Scientist: The target is an SRPBCC domain-containing protein from Sphingomonas sp. A2-49: MFEVDSSLALPVPVGRVWRVLSDFNHYRDWHPFVTLKGEATLGSVLELEHKTRIRSLPPIAAQAKVTRFEPNASIAWKIGLGGLVGVEEGFELQKTEHGTEVKHRMRCSGIVALLGIGPVQRRMDRALALTNRSLSNFLARGTTITRAAPMRGSAPTRKRSDTRGRR

The starting binder is: NNLKRTILIIFYMAAESKFATAGEAVSEELAELLRRMYRVVEEDDEELDKEFLKILEEFDKMFGGEFKALVDAVKN

Folding the sequences together gives this model.
Amino acid sequence: MFEVDSSLALPVPVGRVWRVLSDFNHYRDWHPFVTLKGEATLGSVLELEHKTRIRSLPPIAAQAKVTRFEPNASIAWKIGLGGLVGVEEGFELQKTEHGTEVKHRMRCSGIVALLGIGPVQRRMDRALALTNRSLSNFLARGTTITRAAPMRGSAPTRKRSDTRGRR
Amino acid sequence: NNLKRTILIIFYMAAESKFATAGEAVSEELAELLRRMYRVVEEDDEELDKEFLKILEEFDKMFGGEFKALVDAVKN
Repeated sequence: MFEVDSSLALPVPVGRVWRVLSDFNHYRDWHPFVTLKGEATLGSVLELEHKTRIRSLPPIAAQAKVTRFEPNASIAWKIGLGGLVGVEEGFELQKTEHGTEVKHRMRCSGIVALLGIGPVQRRMDRALALTNRSLSNFLARGTTITRAAPMRGSAPTRKRSDTRGRR
Repeated sequence: NNLKRTILIIFYMAAESKFATAGEAVSEELAELLRRMYRVVEEDDEELDKEFLKILEEFDKMFGGEFKALVDAVKN
């Protein structure tokens, strides 16, 4: 009934992004709010835990169902009960000239009171931003080694004086 | 029971967004309400359904009525 979304441009091939997003058992390595366990197939039931930053509150366990699963293109899962209430998180990927464009979306469905609630919407906006940054950082750690190339530019030569030297 | 767990996730989200403070603190009243809700959801006991609804009403009150439609829908 309402949704929050964002776009993220990643300088990595779509297949690498897909491998991270479809590896449900390792979401704990990068996703700041959600861990998943289960098979990566359409219609599978996943064990989900939702984490919180509020101290003294434990994570909430729930079952999720994979609602979209199209390799290199689309993935999503949903928690909730039928048409009464649902929260879906998902990603859509598009290959680009410089890597991959990721559309990241959370959608609330069902009971209207869950939708359009300002505190929840604001939290979802921040959650998408944090999750996007974590995904980007996780993928960048796998690619940072290539740019150790030398030196450009910055040479430590300063001299003026050198004249100086002299001495 | 996925319904109650999903509602609890929504309430975790709302609490994190409304009561941001230095560090990770949230008001003790809100934290205690969420702990009560967590226990009611985890025990999964039909005799606690009235307590669950009471907790929803208390939560809505703390948020100035922003959850009224959710509370009404659960009553029905």

Colleague: All structures and binding effects here are computed, not measured.

Scientist: In the binder's first helix, Leu8 touches target Ile60, while Glu16 hydrogen-bonds to target Thr52 and Arg53 and salt-bridges Arg123. What does p.Leu8Pro+p.Glu16Lys do to predicted affinity?

Colleague: It falls sharply, with no reliable binding pose. Proline probably disrupts the helix, and lysine may repel the target's arginines.

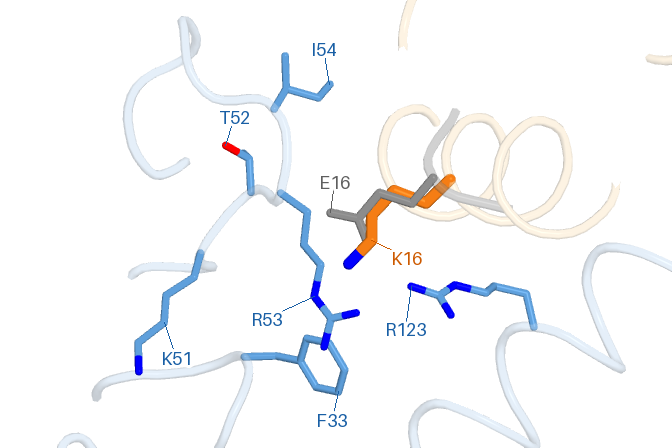
Binder change p.Glu16Lys near target Thr52, Arg53 and Arg123, with the old side chain gray, the new orange and target residues blue. The close-ups each come from a single predicted structure, whose polar contacts are dashed; the description keeps to bonds found in a majority of the models.

Scientist: Ser17 touches target Pro119; Glu24, in helix two, has no steady partner. How does p.Ser17Ala+p.Glu24Arg affect the bound state?

Colleague: Its predicted stability is about the same. Ala17 keeps target Pro119 and adds Arg123, while Arg24 stays unengaged. The serine hydroxyl seems dispensable here.

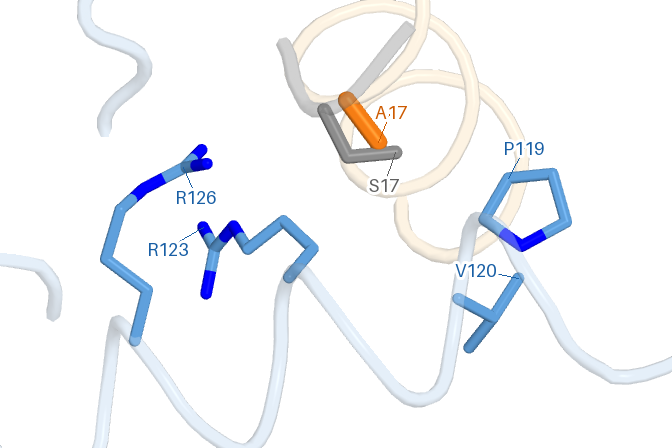
p.Ser17Ala beside target Pro119 and Arg123.

Scientist: Returning to Leu8 on target Ile60 and Glu16 with its polar partners, does p.Leu8Phe+p.Glu16Val gain or lose affinity?

Colleague: It loses predicted affinity, and the binder shifts. Phe8 still meets target Ile60, but Val16 holds nothing steadily. Losing the acid could explain both designs altering position 16, though neither isolates it.

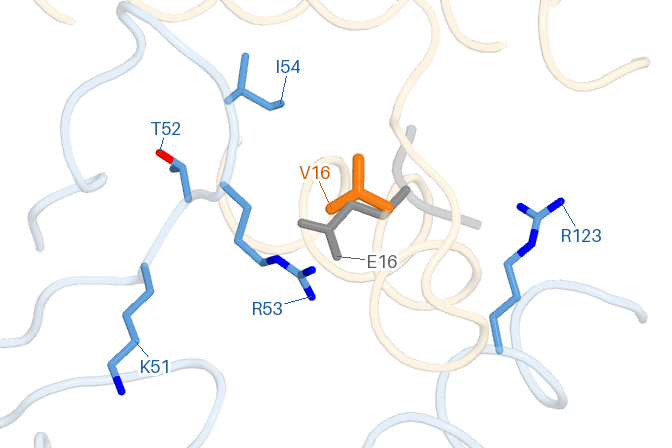
p.Glu16Val near target Thr52, Arg53 and Arg123.

Scientist: Ala20 has no steady contact, and Glu66, in helix four, touches target Pro119. Does p.Ala20Lys+p.Glu66Gln help or hurt?

Colleague: It helps predicted binding and becomes the current lead. Lys20 has no steady partner and Gln66 keeps target Pro119. Binder Met13 gains target Val120, and binder Phe19 gains target Arg53, but neither change clearly explains the improvement.

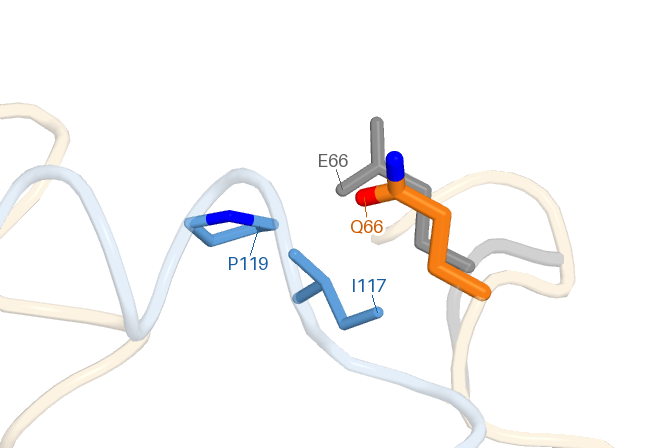
p.Glu66Gln beside target Ile117 and Pro119.

Scientist: Ile10 rests against target Val112. Describe predicted affinity after p.Ile10Val.

Colleague: It rises, so this becomes the current lead. Val10 only brushes target Val85, Val87, Val112 and Val120, while binder Tyr12 gains target His50 and swaps its backbone hydrogen bond from Pro58 to Arg53. The smaller side chain may let the helix settle differently.

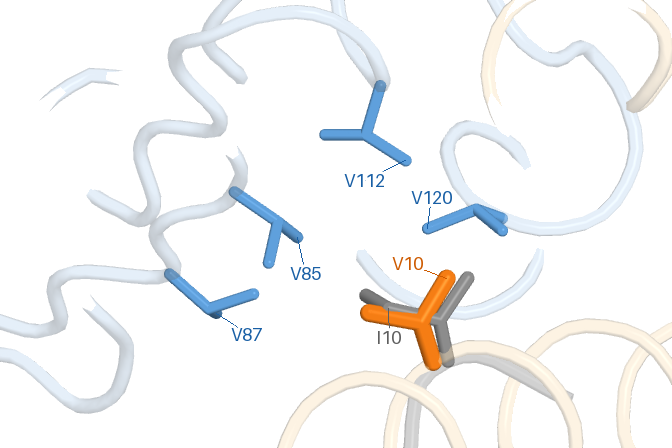
p.Ile10Val among target Val85, Val87, Val112 and Val120.

Scientist: Arg35, in helix two, hydrogen-bonds to target Arg55's backbone and touches Ser56; Ala69 grazes target Ile111. How would you characterise the bound state with p.Arg35Asn+p.Ala69Leu?

Colleague: It is strongly destabilised in the prediction. Leu69 reaches target Leu115, but Asn35 only skims the target's 56–58 loop. Asparagine may be too short to preserve the hydrogen bond.

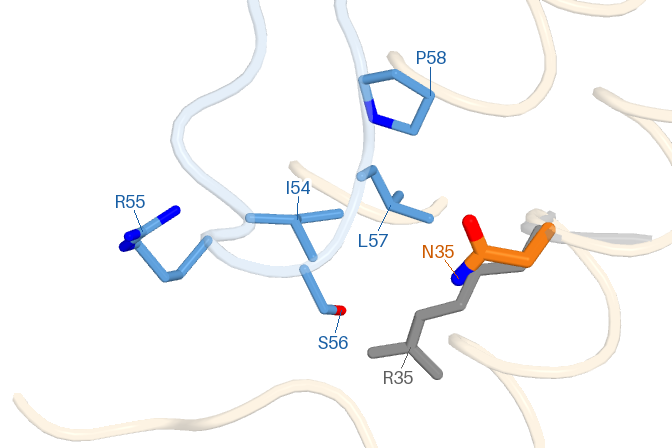
p.Arg35Asn beside target Arg55, Ser56, Leu57 and Pro58.

Scientist: Arg5 hydrogen-bonds to target Ala61's backbone and touches Ala62; Leu34 brushes target Ile54 and Leu57. Tell me whether p.Arg5Glu+p.Leu34Phe gains or loses affinity.

Colleague: It loses much predicted affinity. Glu5 keeps target Ala62 but cannot donate the side-chain hydrogen bond. Phe34 meets target Ile54, possibly crowding the loop, since binder Tyr12 loses target Leu57. Either change could be responsible.

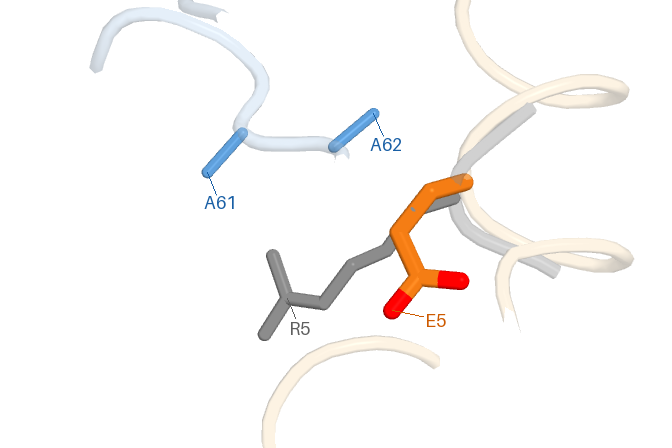
p.Arg5Glu beside target Ala61 and Ala62.

Scientist: Phe19 touches target Arg53, and Ala31, in helix two, grazes target Ile54. Does p.Phe19Met+p.Ala31Lys help or hurt?

Colleague: It helps predicted binding, and both changes enter the current lead. Both new residues lie against target Ile54, while binder Leu34 settles on target Leu57 and binder Lys20 reaches target Arg126. Long, flexible side chains may fit around this loop better.

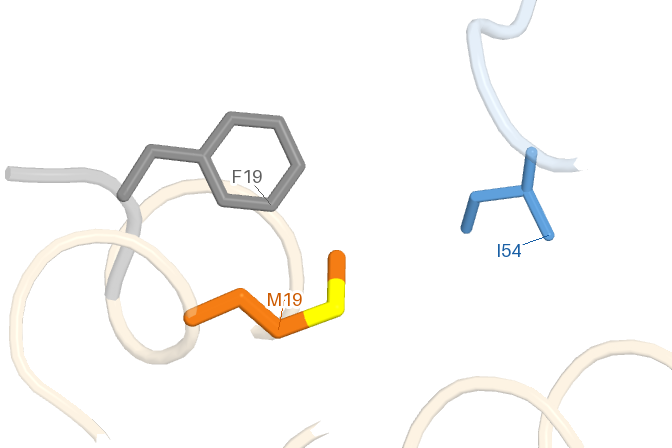
p.Phe19Met beside target Ile54, with the old binder overlaid on the new pose.

Scientist: Tyr12 contacts target His50, Thr52, Ile54, Leu57 and Ile60, and hydrogen-bonds to Arg53's backbone. What happens to predicted affinity with p.Tyr12Phe?

Colleague: It falls steeply. Phe12 loses the hydrogen bond along with target His50 and Ile54. Only the hydroxyl is removed, so it probably anchors the ring in this loop.

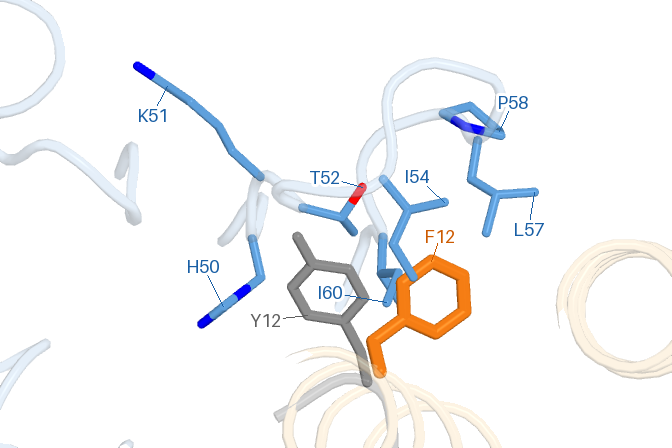
p.Tyr12Phe among target His50, Thr52, Ile54, Leu57 and Ile60.

Scientist: Lys20 lies against the like-charged target Arg126, and Lys31 against target Ile54. How does the bound state respond to p.Lys20Glu+p.Lys31Thr?

Colleague: The model has it greatly destabilised, although Glu20 salt-bridges target Arg126. Thr31 touches target Leu57 instead of Ile54, and binder Tyr12 loses target His50. Lost packing may outweigh the charge pair.

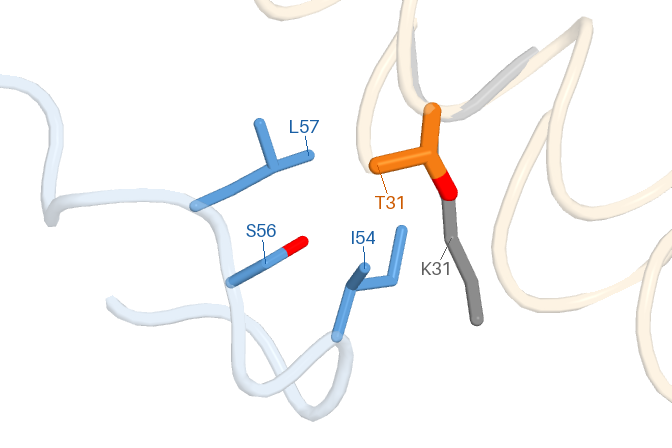
p.Lys31Thr near target Ile54 and Leu57.

Scientist: Leu3 touches target Leu84, with Lys20 still on target Arg126. Is affinity gained or lost with p.Leu3Val+p.Lys20Leu?

Colleague: Much predicted affinity is lost. Val3 meets target Leu81 and Val85, and Leu20 meets target Arg123 and Arg126. Binder Tyr12 loses its hydrogen bond to target Arg53, suggesting a disturbed fit, but the changes cannot be separated.

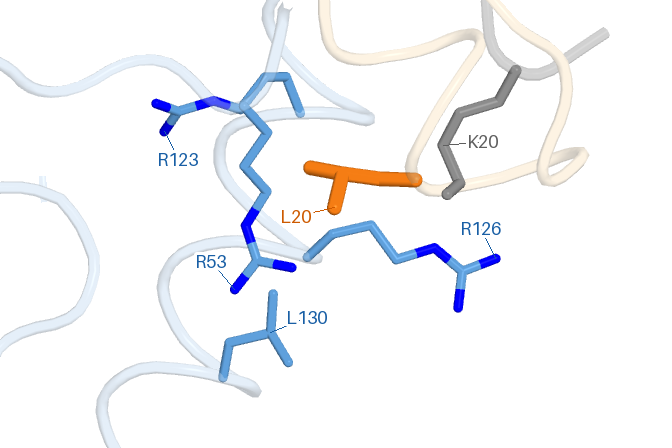
p.Lys20Leu near target Arg123 and Arg126, with the old binder overlaid on the new pose.

Scientist: Ala73, in helix four, grazes target Leu84 and Ile111. Does p.Ala73Gly help or hurt?

Colleague: Neither, by prediction, so the current lead stays. Gly73 still brushes target Leu84; the methyl group apparently contributes little.

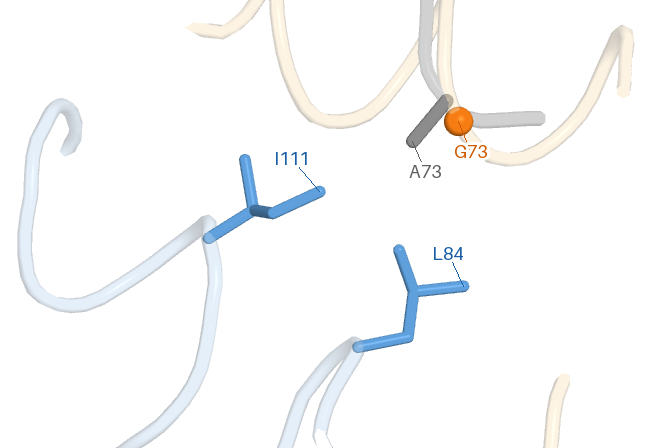
p.Ala73Gly near target Leu84 and Ile111.

Scientist: Met13 lies against target Arg123 and Met124. Describe the effect of p.Met13Trp on predicted affinity.

Colleague: It falls. Trp13 hydrogen-bonds to target His50 and touches Val87, Met106, Cys108 and Met124, yet binder Thr6 loses its hydrogen bond to target Gly80 and binder Ile9 loses target Ile79. The bulky ring may displace the helix.

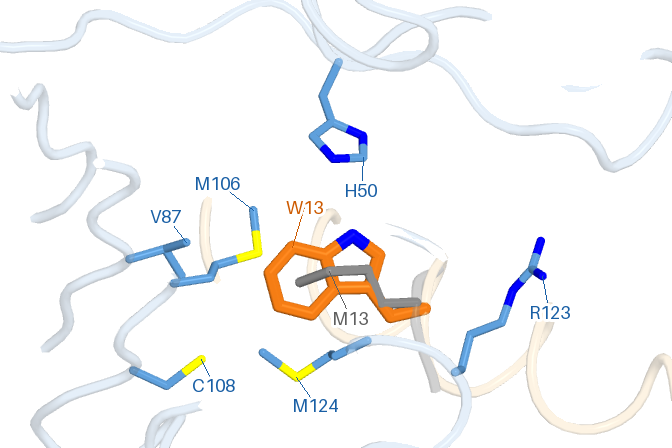
p.Met13Trp among target His50, Val87, Met106, Cys108 and Met124.

Scientist: Back at Ala73, lightly touching target Leu84 and Ile111, what does p.Ala73Pro do to the bound state?

Colleague: It is predicted to be destabilised. Pro73 has no steady contact. Since glycine is tolerated, helix distortion is a likelier cause than lost packing.

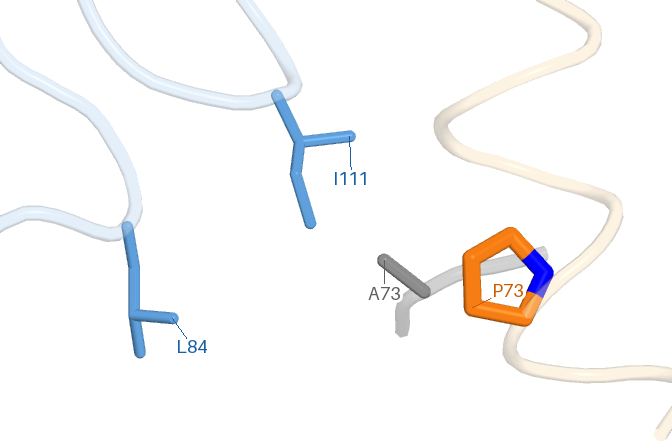
p.Ala73Pro near target Leu84 and Ile111.

Scientist: Phe63, in helix three, touches target Pro119, and Leu70 touches target Leu84. Does p.Phe63Met+p.Leu70Ala gain or lose affinity?

Colleague: Neither; predicted affinity barely moves, and the current lead stays. Met63 keeps target Pro119 and Ala70 finds target Leu115, so these nonpolar contacts seem adaptable.

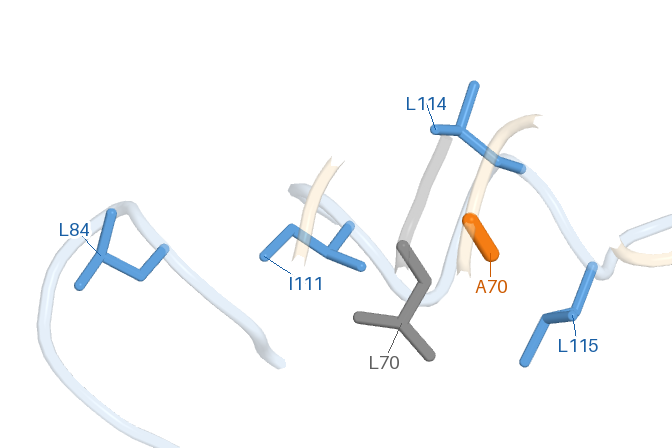
p.Leu70Ala near target Leu84 and Leu115.

Scientist: Leu34 rests on target Leu57. Does p.Leu34Glu help or hurt?

Colleague: It hurts predicted binding badly. Glu34 only skims target Arg53 and Ile54, the binder shifts, and its Tyr12 loses the hydrogen bond to target Arg53. A charge probably suits this greasy spot poorly.

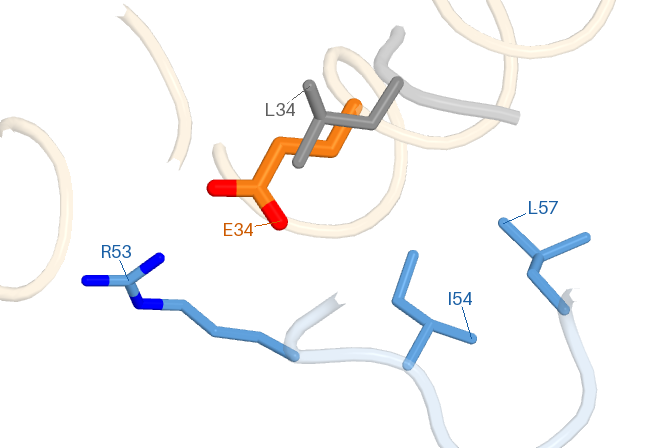
p.Leu34Glu near target Arg53, Ile54 and Leu57.

Scientist: Asn2, at the start of helix one, hydrogen-bonds to target Gln63's backbone. How does predicted affinity respond to p.Asn2Leu?

Colleague: It falls. Leu2 touches target Gly80, while binder Thr6 loses its hydrogen bond there. This exposed backbone probably favors a polar partner.

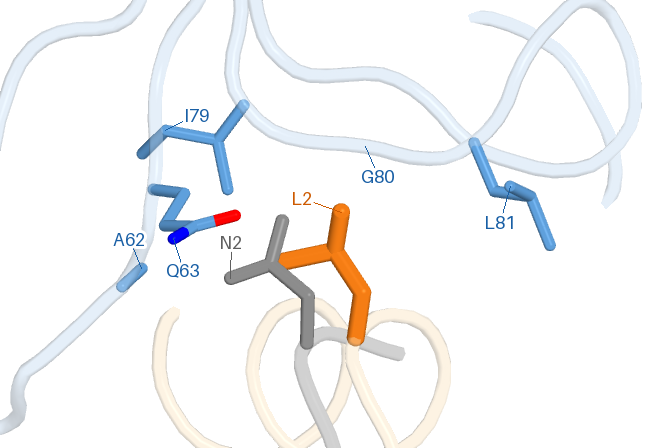
p.Asn2Leu near target Gln63 and Gly80.

Scientist: Phe67, in helix four, contacts target Ile117 and Val120. Characterise the bound state with p.Phe67Tyr.

Colleague: It is heavily destabilised in the model. Tyr67 trades target Val120 for Leu115, and binder Tyr12 loses target His50, Arg53 and Ile54. The hydroxyl probably fits this nonpolar patch poorly, with effects spreading across the interface.

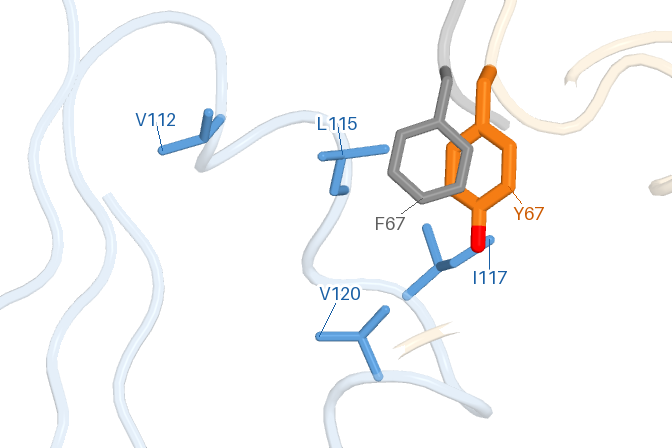
p.Phe67Tyr near target Leu115, Ile117 and Val120.

Scientist: Which design is best overall?

Colleague: The one carrying p.Ile10Val+p.Phe19Met+p.Ala20Lys+p.Ala31Lys+p.Glu66Gln. It is predicted to bind far better than the start, with a confidently modelled interface: NNLKRTILIVFYMAAESKMKTAGEAVSEELKELLRRMYRVVEEDDEELDKEFLKILEEFDKMFGGQFKALVDAVKN

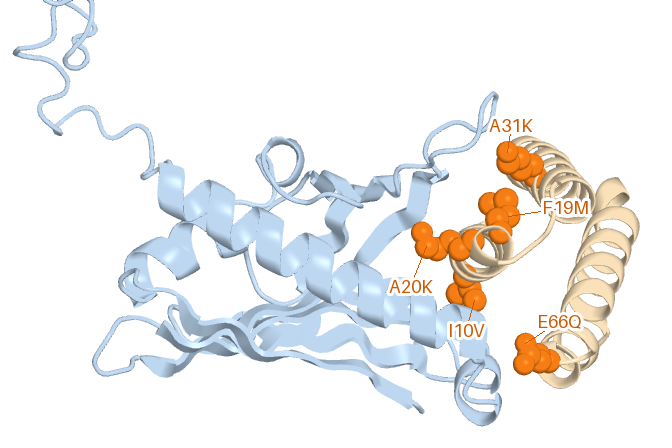
The final complex, with the target pale blue, the binder pale orange and side chains differing from the start as orange spheres.

Scientist: What does this target want from a binder?

Colleague: The predictions favor a first helix that combines nonpolar packing with well-placed hydrogen bonds. Single changes support binder Tyr12, with its hydroxyl, at the target's 50–60 segment, polar Asn2 at target Gln63, nonpolar Leu34 on target Leu57, and Phe67 on target Ile117 and Val120. They also prefer valine to isoleucine at binder position 10, and methionine to tryptophan at 13.

Paired changes suggest, less firmly, keeping binder Arg5 and Arg35 for backbone hydrogen bonds, acidic Glu16 opposite target Arg123, flexible Met19 and Lys31 around target Ile54, and Lys20 despite its like-charged neighbour. Binder positions 17, 24, 63 and 70 look more forgiving.

The predictions disfavor helical prolines, a charge at binder position 34 and a hydroxyl on the ring at 67. They also warn against adding a local contact or salt bridge at the expense of the fit elsewhere.